# Fitting an antibody to a PadR domain

A glutamate on one of the target's helices lies where the heavy and light chains of the starting antibody meet, and both reach for it. The target is a bacterial PadR N-terminal domain-containing protein, from a family of transcription regulators. Every structure and outcome here is computed, not measured.

Target: MEFITRLEEMLLIAIWKLKEEAYGVSINKQVSKLSDKNYTIGSLYFSLDQLYRKGLIDKSHGEPTPERGGRRKIYYSLTPEGEKALEAVRSLHAKLWGGVPDSINWSE

Starting antibody Fv: VH: EVQLVQSGPELKKPGASVKVSCKASGYTSSFFLINWVRQAPGQGLEWMGWISKNRRKPTYADDFKGRFVFSLDTSVSTAYLQISSLKAEDTAVYYCERYRTIYNWGQGTLVTVSS VL: DIQVTQSPSSLSASVGDRVTITCITSTDVGILHNWYQQKPGKVPKLLISGGNRLQPGVPSRFSGSGSGTDFTLTISSLQPEDVATYYCLQYSGYPFTFGQGTKVEIK

That glutamate is Glu83. Target residues carry no prefix, while H: and L: mark the antibody's heavy and light chains, each numbered sequentially. CDRs are the antibody's binding loops. Each candidate is built on, and compared with, the best design so far.

## L:Ser92→Tyr

L:Ser92, in CDR-L3, hydrogen-bonds to Lys84 through its backbone. What does an aromatic side chain do here?

Prediction: The candidate scores above the start, and the swap is kept. The backbone bond remains and the ring packs against Lys84, probably covering the nonpolar stem that serine is too short to reach.

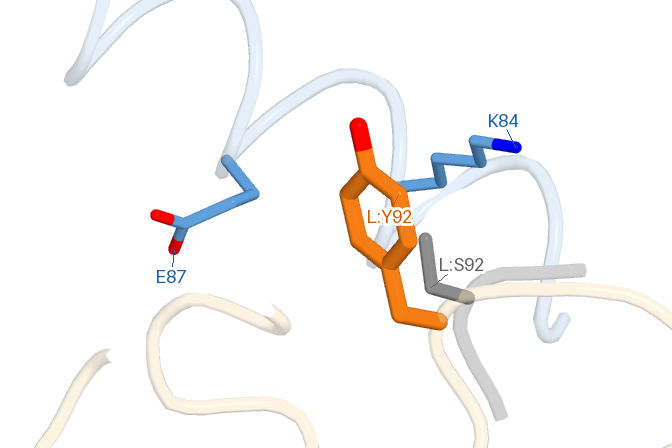
L:Ser92→Tyr beside Lys84 and Glu87, with the old side chain gray, the new one orange and the target's residues blue. Only one of the repeated predictions is pictured each time, with dashes for its possible hydrogen bonds; the text counts only contacts that most of the models share.

## H:Ser30→Ala/H:Arg55→Ser/L:Tyr92→Glu

H:Ser30 touches Ser60, H:Arg55 forms a salt bridge with Glu81, and L:Tyr92 lies against Lys84. How do smaller side chains fare?

Prediction: Predicted affinity decreases sharply, and the swaps are dropped. No reliable pose emerges. Removing a positive charge and adding a negative one may suit this acidic surface poorly.

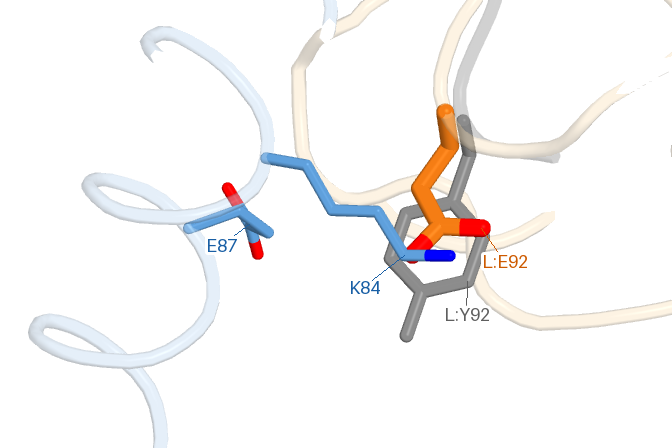
L:Tyr92→Glu near Lys84 and Glu87, with the candidate laid onto the earlier design's pose.

## H:Leu33→Phe/L:Arg53→Gln/L:Tyr94→Phe

H:Leu33 rests on Pro80, L:Arg53 lies against Trp16, and L:Tyr94 hydrogen-bonds to Glu81. What follows from two phenylalanines and a glutamine?

Prediction: The calculation strongly disfavors the set, which is discarded. Its placement is uncertain. Phenylalanine lacks the hydroxyl that meets Glu81 and might crowd Pro80, but neither effect is isolated.

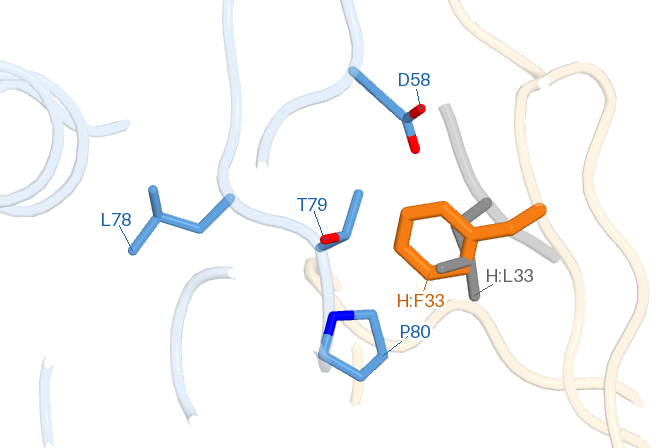
H:Leu33→Phe with Asp58, Leu78, Thr79 and Pro80.

## H:Ser30→Arg/H:Tyr99→His/L:Tyr91→Gly/L:Tyr94→Asn

H:Ser30 touches Ser60. H:Tyr99 in CDR-H3 and L:Tyr91 both hydrogen-bond to Glu83, as L:Tyr94 does to Glu81. What happens when all are replaced?

Prediction: The candidate scores below the best design so far and is set aside. It has no dependable pose. Giving up these tyrosines together plausibly removes too much support from the helix.

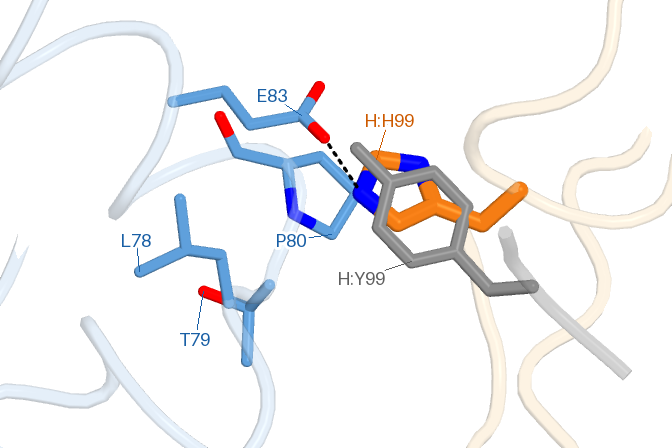
H:Tyr99→His with Thr79, Pro80 and Glu83.

## H:Ser30→Glu/H:Asn54→Leu/L:Leu32→Lys/L:Gly93→Tyr

H:Ser30 meets Ser60, H:Asn54 hydrogen-bonds to Tyr52 and Asp58, and L:Leu32 lies across Glu83, Lys84 and Glu87. L:Gly93 has no lasting contact. How does this mix compare?

Prediction: It scores far below, and nothing is kept. The model cannot place it with confidence. Leucine's inability to hydrogen-bond with Asp58 through its side chain is one possible cause.

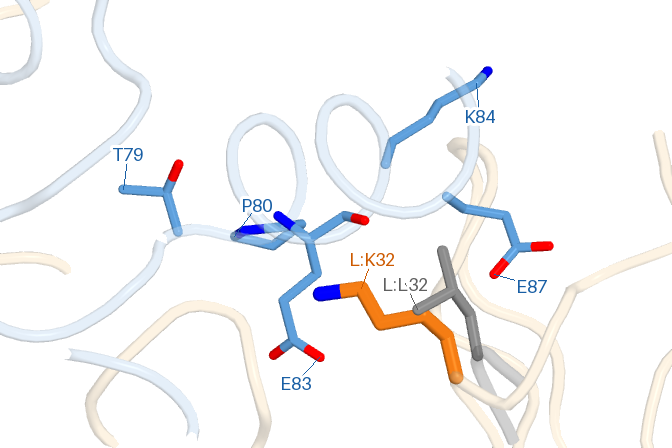
L:Leu32→Lys near Glu83, Lys84 and Glu87, with the candidate laid onto the earlier design's pose.

## H:Ser30→Thr/H:Asn54→Ser/H:Thr101→Pro/L:Tyr91→Arg

H:Ser30 touches Ser60, H:Asn54 bonds to Tyr52 and Asp58, H:Thr101 rests on Glu20, and L:Tyr91 bonds to Glu83. What do three modest swaps and a new charge bring?

Prediction: Predicted affinity increases, and all four carry forward. L:Arg91 forms a salt bridge with Glu83, H:Ser54 retains a bond to Asp58, H:Thr30 bonds to Glu20, and H:Pro101 packs on the Lys19–Glu20 loop. The charge pairing is an attractive explanation, though the credit cannot be divided.

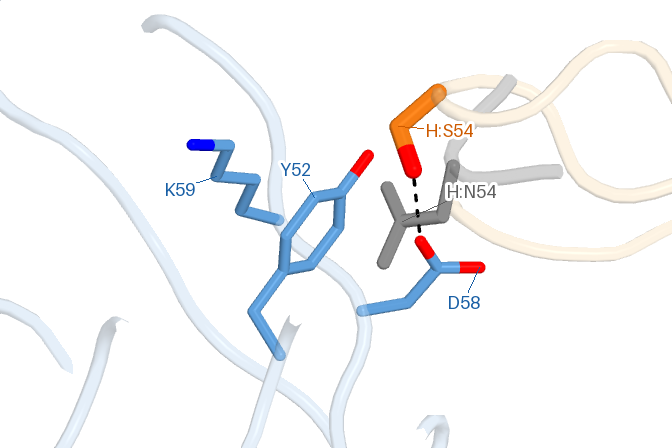
H:Asn54→Ser with Tyr52, Asp58 and Lys59, the old binder laid onto the new pose.

## H:Thr28→Asp/H:Trp50→Tyr/L:Arg53→Leu

H:Thr28 grazes Ser60, H:Trp50 in CDR-H2 sits on Pro80, and L:Arg53 in CDR-L2 leans on Trp16. How does the antibody fare with these replaced?

Prediction: The calculation favors the candidate, making it the best design so far. H:Tyr50 still covers Pro80 and adds a hydrogen bond to Glu81, while L:Leu53 offers Trp16 a nonpolar partner. These may outweigh lost bonds to Glu20. H:Asp28 remains peripheral.

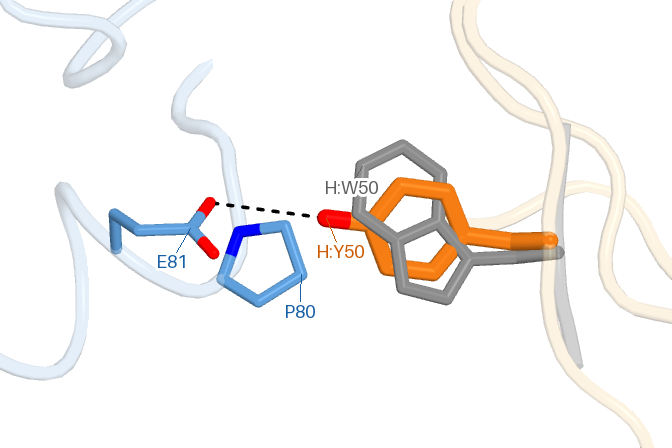
H:Trp50→Tyr beside Pro80 and Glu81.

## H:Phe32→Asn/H:Arg55→Thr/H:Arg100→Gly/L:His33→Phe

H:Phe32 in CDR-H1 covers the strands at Asp58–Ser60 and Tyr75–Ser77. H:Arg55 now pairs with Asp58, H:Arg100 pairs with Glu83, and L:His33 has no steady partner. What does this exchange do?

Prediction: Predicted affinity decreases, so the swaps are left behind. H:Asn32 bonds to Ser77 but covers much less of the strands, and the other new residues make no stable contact. Lost packing and salt bridges probably both contribute.

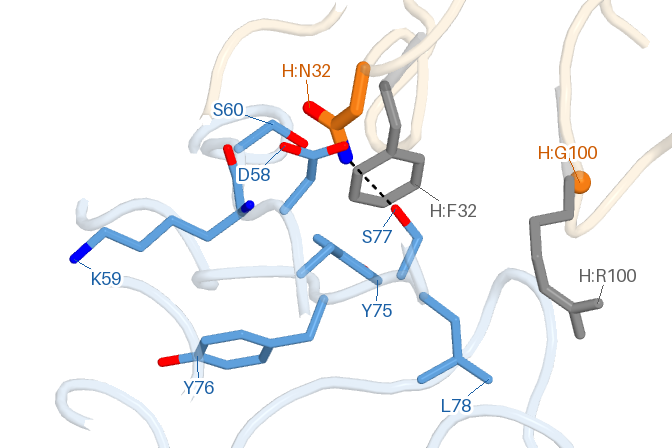
H:Phe32→Asn and H:Arg100→Gly with Asp58–Ser60 and Tyr75–Leu78.

## H:Phe31→Leu/H:Lys53→Thr/L:Ile31→Thr

H:Phe31 only brushes Ser60, H:Lys53 hydrogen-bonds to it, and the backbone of L:Ile31 in CDR-L1 bonds to Glu87. Where do a leucine and two threonines lead?

Prediction: The candidate is disfavored and is not kept. L:Thr31 adds a bond to Glu87, but H:Thr53 loses Ser60 and H:Leu31 stays marginal. H:Tyr27 also lets go of Gly62 and Glu63, suggesting a looser heavy-chain edge.

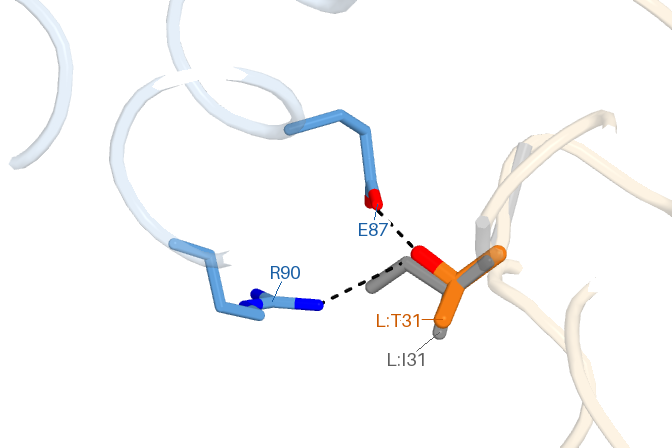
L:Ile31→Thr beside Glu87 and Arg90.

## L:Ile31→Thr

L:Ile31 meets Glu87 through its backbone. What does threonine do on its own?

Prediction: The two designs score about level, and isoleucine stays. Threonine again adds a bond to Glu87, perhaps merely replacing one to water. The previous decrease therefore seems to involve the heavy-chain swaps.

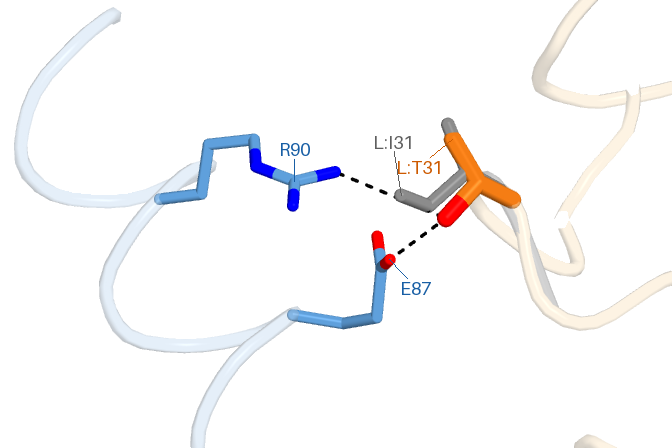
The single swap L:Ile31→Thr with Glu87 and Arg90.

## H:Ser54→Pro/H:Arg55→Tyr/L:Tyr92→Leu

H:Ser54 bonds to Tyr52 and Asp58. H:Arg55 pairs with Asp58 and bonds to the backbones of Tyr52 and Ile57, while L:Tyr92 packs on Lys84. How do less polar residues compare?

Prediction: They score below the best design so far and are dropped. L:Leu92 still touches Lys84, but both new CDR-H2 residues disengage. Proline has no donor, and tyrosine probably cannot reproduce arginine's charged network.

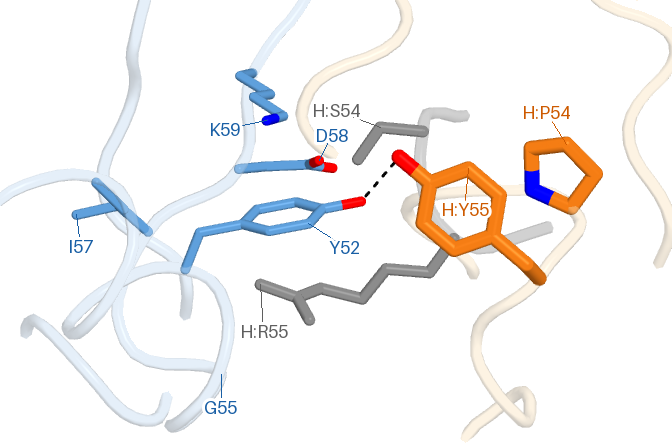
H:Arg55→Tyr and H:Ser54→Pro with Tyr52, Ile57, Asp58 and Lys59.

## H:Asp28→Met/H:Tyr99→Trp/L:Gly30→Gln/L:Phe96→Ser

H:Asp28 skims Ser60, and L:Gly30 skims Glu87 and Arg90. H:Tyr99 and L:Phe96 both pack on Pro80, the tyrosine also bonding to Glu83. What comes of resizing them?

Prediction: Predicted affinity decreases steeply, and the set is discarded. H:Met28 reaches Glu20 and L:Gln30 reaches Glu87, but H:Trp99 and L:Ser96 lose hold of the target. Contacts at the rim apparently cannot make up for uncovering Pro80.

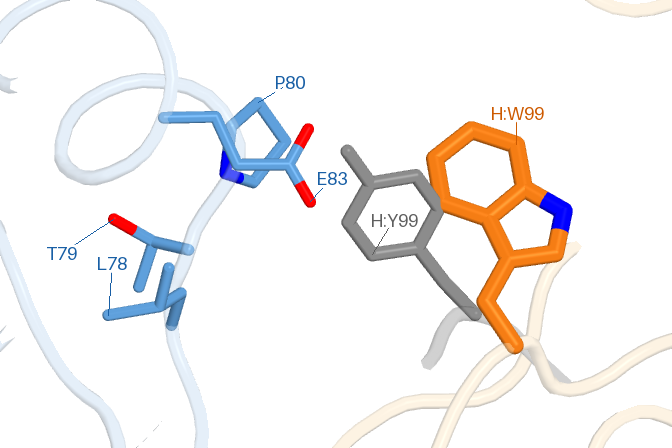
H:Tyr99→Trp with Thr79, Pro80 and Glu83.

## H:Ser29→Phe/H:Phe31→Leu/H:Lys53→Thr

H:Ser29 touches Tyr75 and bonds to Ser60 through its backbone. H:Phe31 brushes Ser60, and H:Lys53 bonds to it. How do two earlier swaps behave alongside a new phenylalanine?

Prediction: The candidate scores above the best design so far and replaces it. H:Leu31 now packs across Lys59, Ser60 and Tyr75–Ser77, with a backbone bond to Ser77. H:Phe32 shifts toward Glu20, while H:Asp28 and H:Thr30 bond to Ser60. Neither H:Phe29 nor H:Thr53 makes steady contact. Since leucine stayed marginal without it, H:Phe29 may act by reshaping CDR-H1.

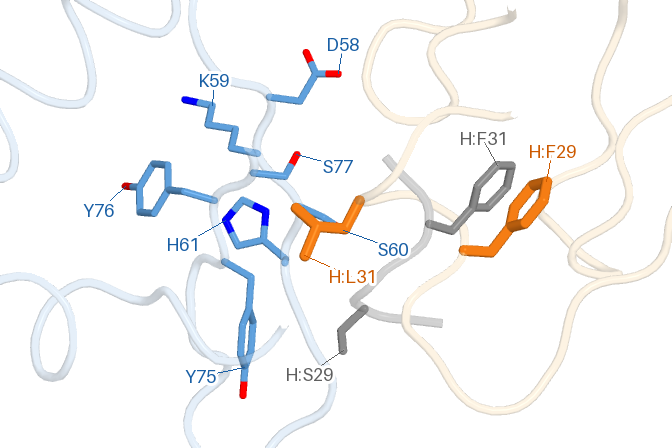
H:Phe31→Leu and H:Ser29→Phe with Asp58–His61 and Tyr75–Ser77.

## H:Leu33→Lys/L:Gly30→Glu/L:Leu53→Ile

H:Leu33 rests on Pro80, L:Gly30 lies at the fringe of Glu87 and Arg90, and L:Leu53 packs on Trp16. What do two charges and a leucine isomer do?

Prediction: The calculation heavily disfavors them, and none is kept. No trustworthy pose is found. Lysine may suit nonpolar Pro80 poorly, and glutamate may repel Glu87.

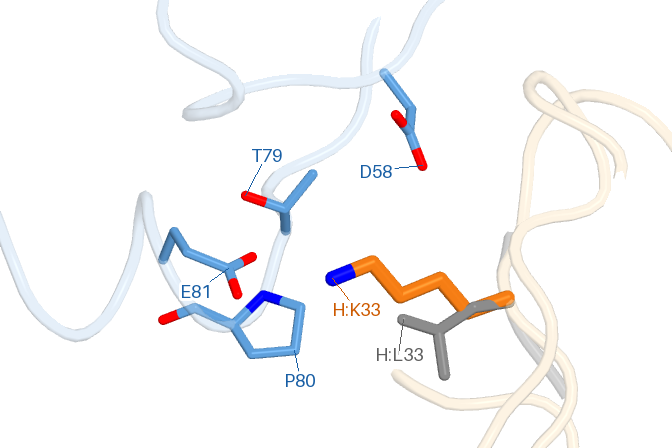
H:Leu33→Lys near Asp58, Pro80 and Glu81, with the candidate laid onto the earlier design's pose.

## H:Arg55→Gly/L:Leu32→Val/L:Tyr94→Leu

H:Arg55 engages Tyr52, Ile57 and Asp58, L:Leu32 packs on Glu83 and Glu87, and L:Tyr94 bonds to Glu81. What is the effect of shortening each?

Prediction: The candidate scores far below and is dropped. L:Val32 keeps its partners, but H:Gly55 has none and L:Leu94 hardly reaches Glu81. H:Arg56 moves onto Tyr52, seemingly without making up for the lost polar anchors.

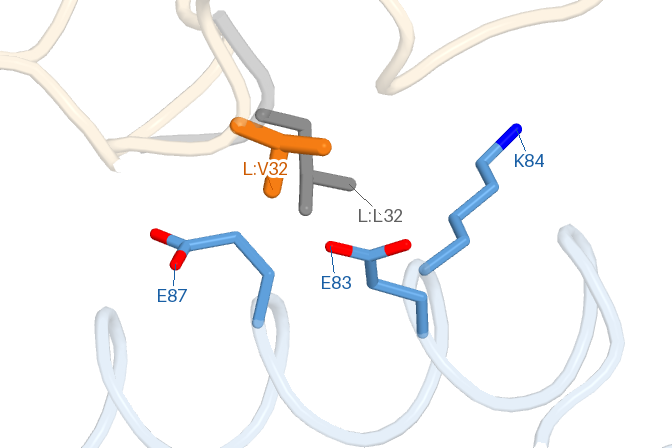
L:Leu32→Val with Glu83, Lys84 and Glu87.

## H:Arg100→Ile/L:Leu32→His/L:Tyr92→Trp

H:Arg100 touches Trp16 and pairs with Glu83. L:Leu32 packs on Glu83 and Glu87, and L:Tyr92 on Lys84 and Glu87. How do an isoleucine and two new rings compare?

Prediction: Predicted affinity decreases, and the swaps are not kept. H:Ile100 packs on Leu78–Pro80 and Glu83, L:His32 bonds to Glu87, and L:Trp92 meets Lys84 only through its backbone. Lost tyrosine packing may matter, as may the disappearance of H:Tyr99's bond to Glu83.

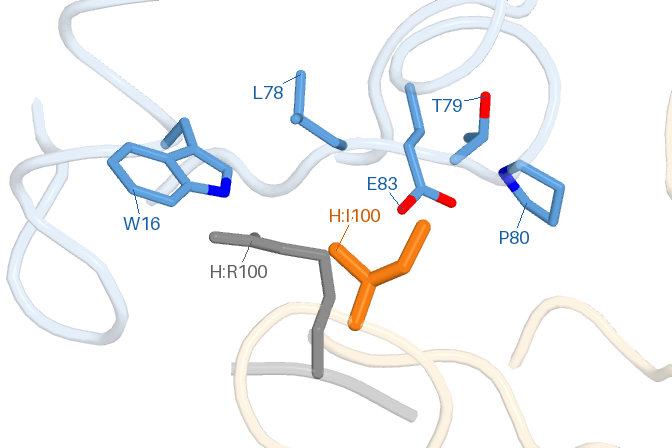
H:Arg100→Ile with Trp16, Leu78–Pro80 and Glu83.

## H:Arg100→Phe/H:Tyr103→Trp/L:Gly30→Ala/L:Ile31→Pro

H:Arg100 pairs with Glu83, which H:Tyr103 just grazes. L:Gly30 borders Glu87 and Arg90, and L:Ile31 bonds to the former and packs on the latter. What do nonpolar replacements bring?

Prediction: Predicted affinity is essentially unchanged, so the best design so far stands. H:Phe100 packs on Leu78 and Glu83, L:Ala30 and L:Pro31 touch Glu87, and H:Trp103 makes no steady contact. New packing may offset the missing salt bridge, which appears dispensable in this combination.

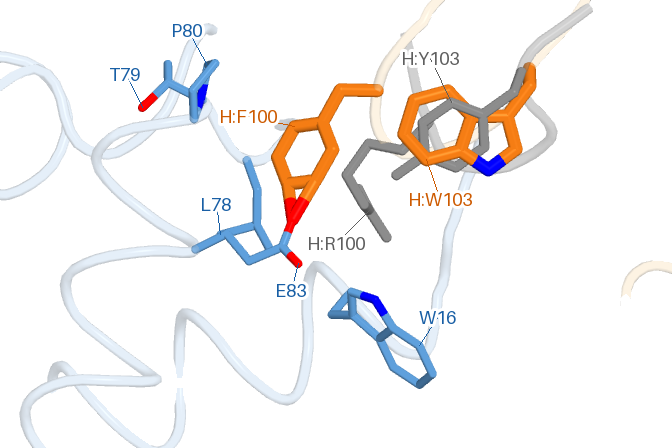
H:Arg100→Phe and H:Tyr103→Trp with Trp16, Leu78–Pro80 and Glu83.

## The final design

The overall best is the candidate that introduces H:Ser29→Phe/H:Phe31→Leu/H:Lys53→Thr. It inherits L:Ser92→Tyr, H:Ser30→Thr/H:Asn54→Ser/H:Thr101→Pro/L:Tyr91→Arg and H:Thr28→Asp/H:Trp50→Tyr/L:Arg53→Leu. Its predicted affinity is far above that of the start, and its interface is modelled with confidence.

Final antibody Fv: VH: EVQLVQSGPELKKPGASVKVSCKASGYDFTLFLINWVRQAPGQGLEWMGYISTSRRKPTYADDFKGRFVFSLDTSVSTAYLQISSLKAEDTAVYYCERYRPIYNWGQGTLVTVSS VL: DIQVTQSPSSLSASVGDRVTITCITSTDVGILHNWYQQKPGKVPKLLISGGNLLQPGVPSRFSGSGSGTDFTLTISSLQPEDVATYYCLQRYGYPFTFGQGTKVEIK

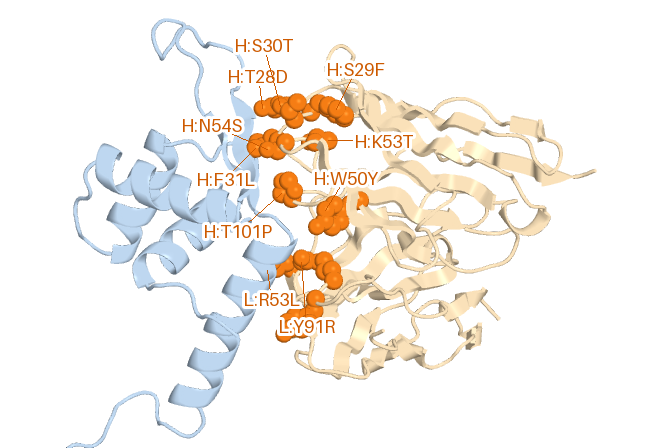
The whole final complex, with the target pale blue, the binder pale orange and side chains that differ from the start as orange spheres.

## What this target wants

On the helix, the predictions favor nonpolar cover for Pro80 and hydrogen-bond donors for the glutamates. H:Leu33, H:Tyr50, H:Tyr99 and L:Phe96 surround the proline. H:Tyr99, L:Arg91 and H:Arg100 meet Glu83, though one combination tolerates phenylalanine at H:100. L:Tyr94 supplies a hydroxyl to Glu81, and L:Tyr92, the only gain traced to a single swap, packs on Lys84.

On the strands, they favor a hydrophobic side chain over Lys59, Ser60 and Tyr75–Ser77, supplied by H:Leu31 when H:Phe29 accompanies it. Asp58 is served by small polar residues at H:52 and H:54 and by H:Arg55. Nearby, L:Leu53 suits Trp16 and H:Pro101 suits the Lys19–Glu20 loop.

The calculations disfavor every candidate that replaces H:Leu33, H:Arg55, H:Tyr99, L:Leu32, L:Tyr92 or L:Tyr94, although each carries other swaps too. They argue against uncovering Pro80 or stripping donors from Asp58 and Glu81, and they show no clear reward for extra contacts at the Glu87 rim.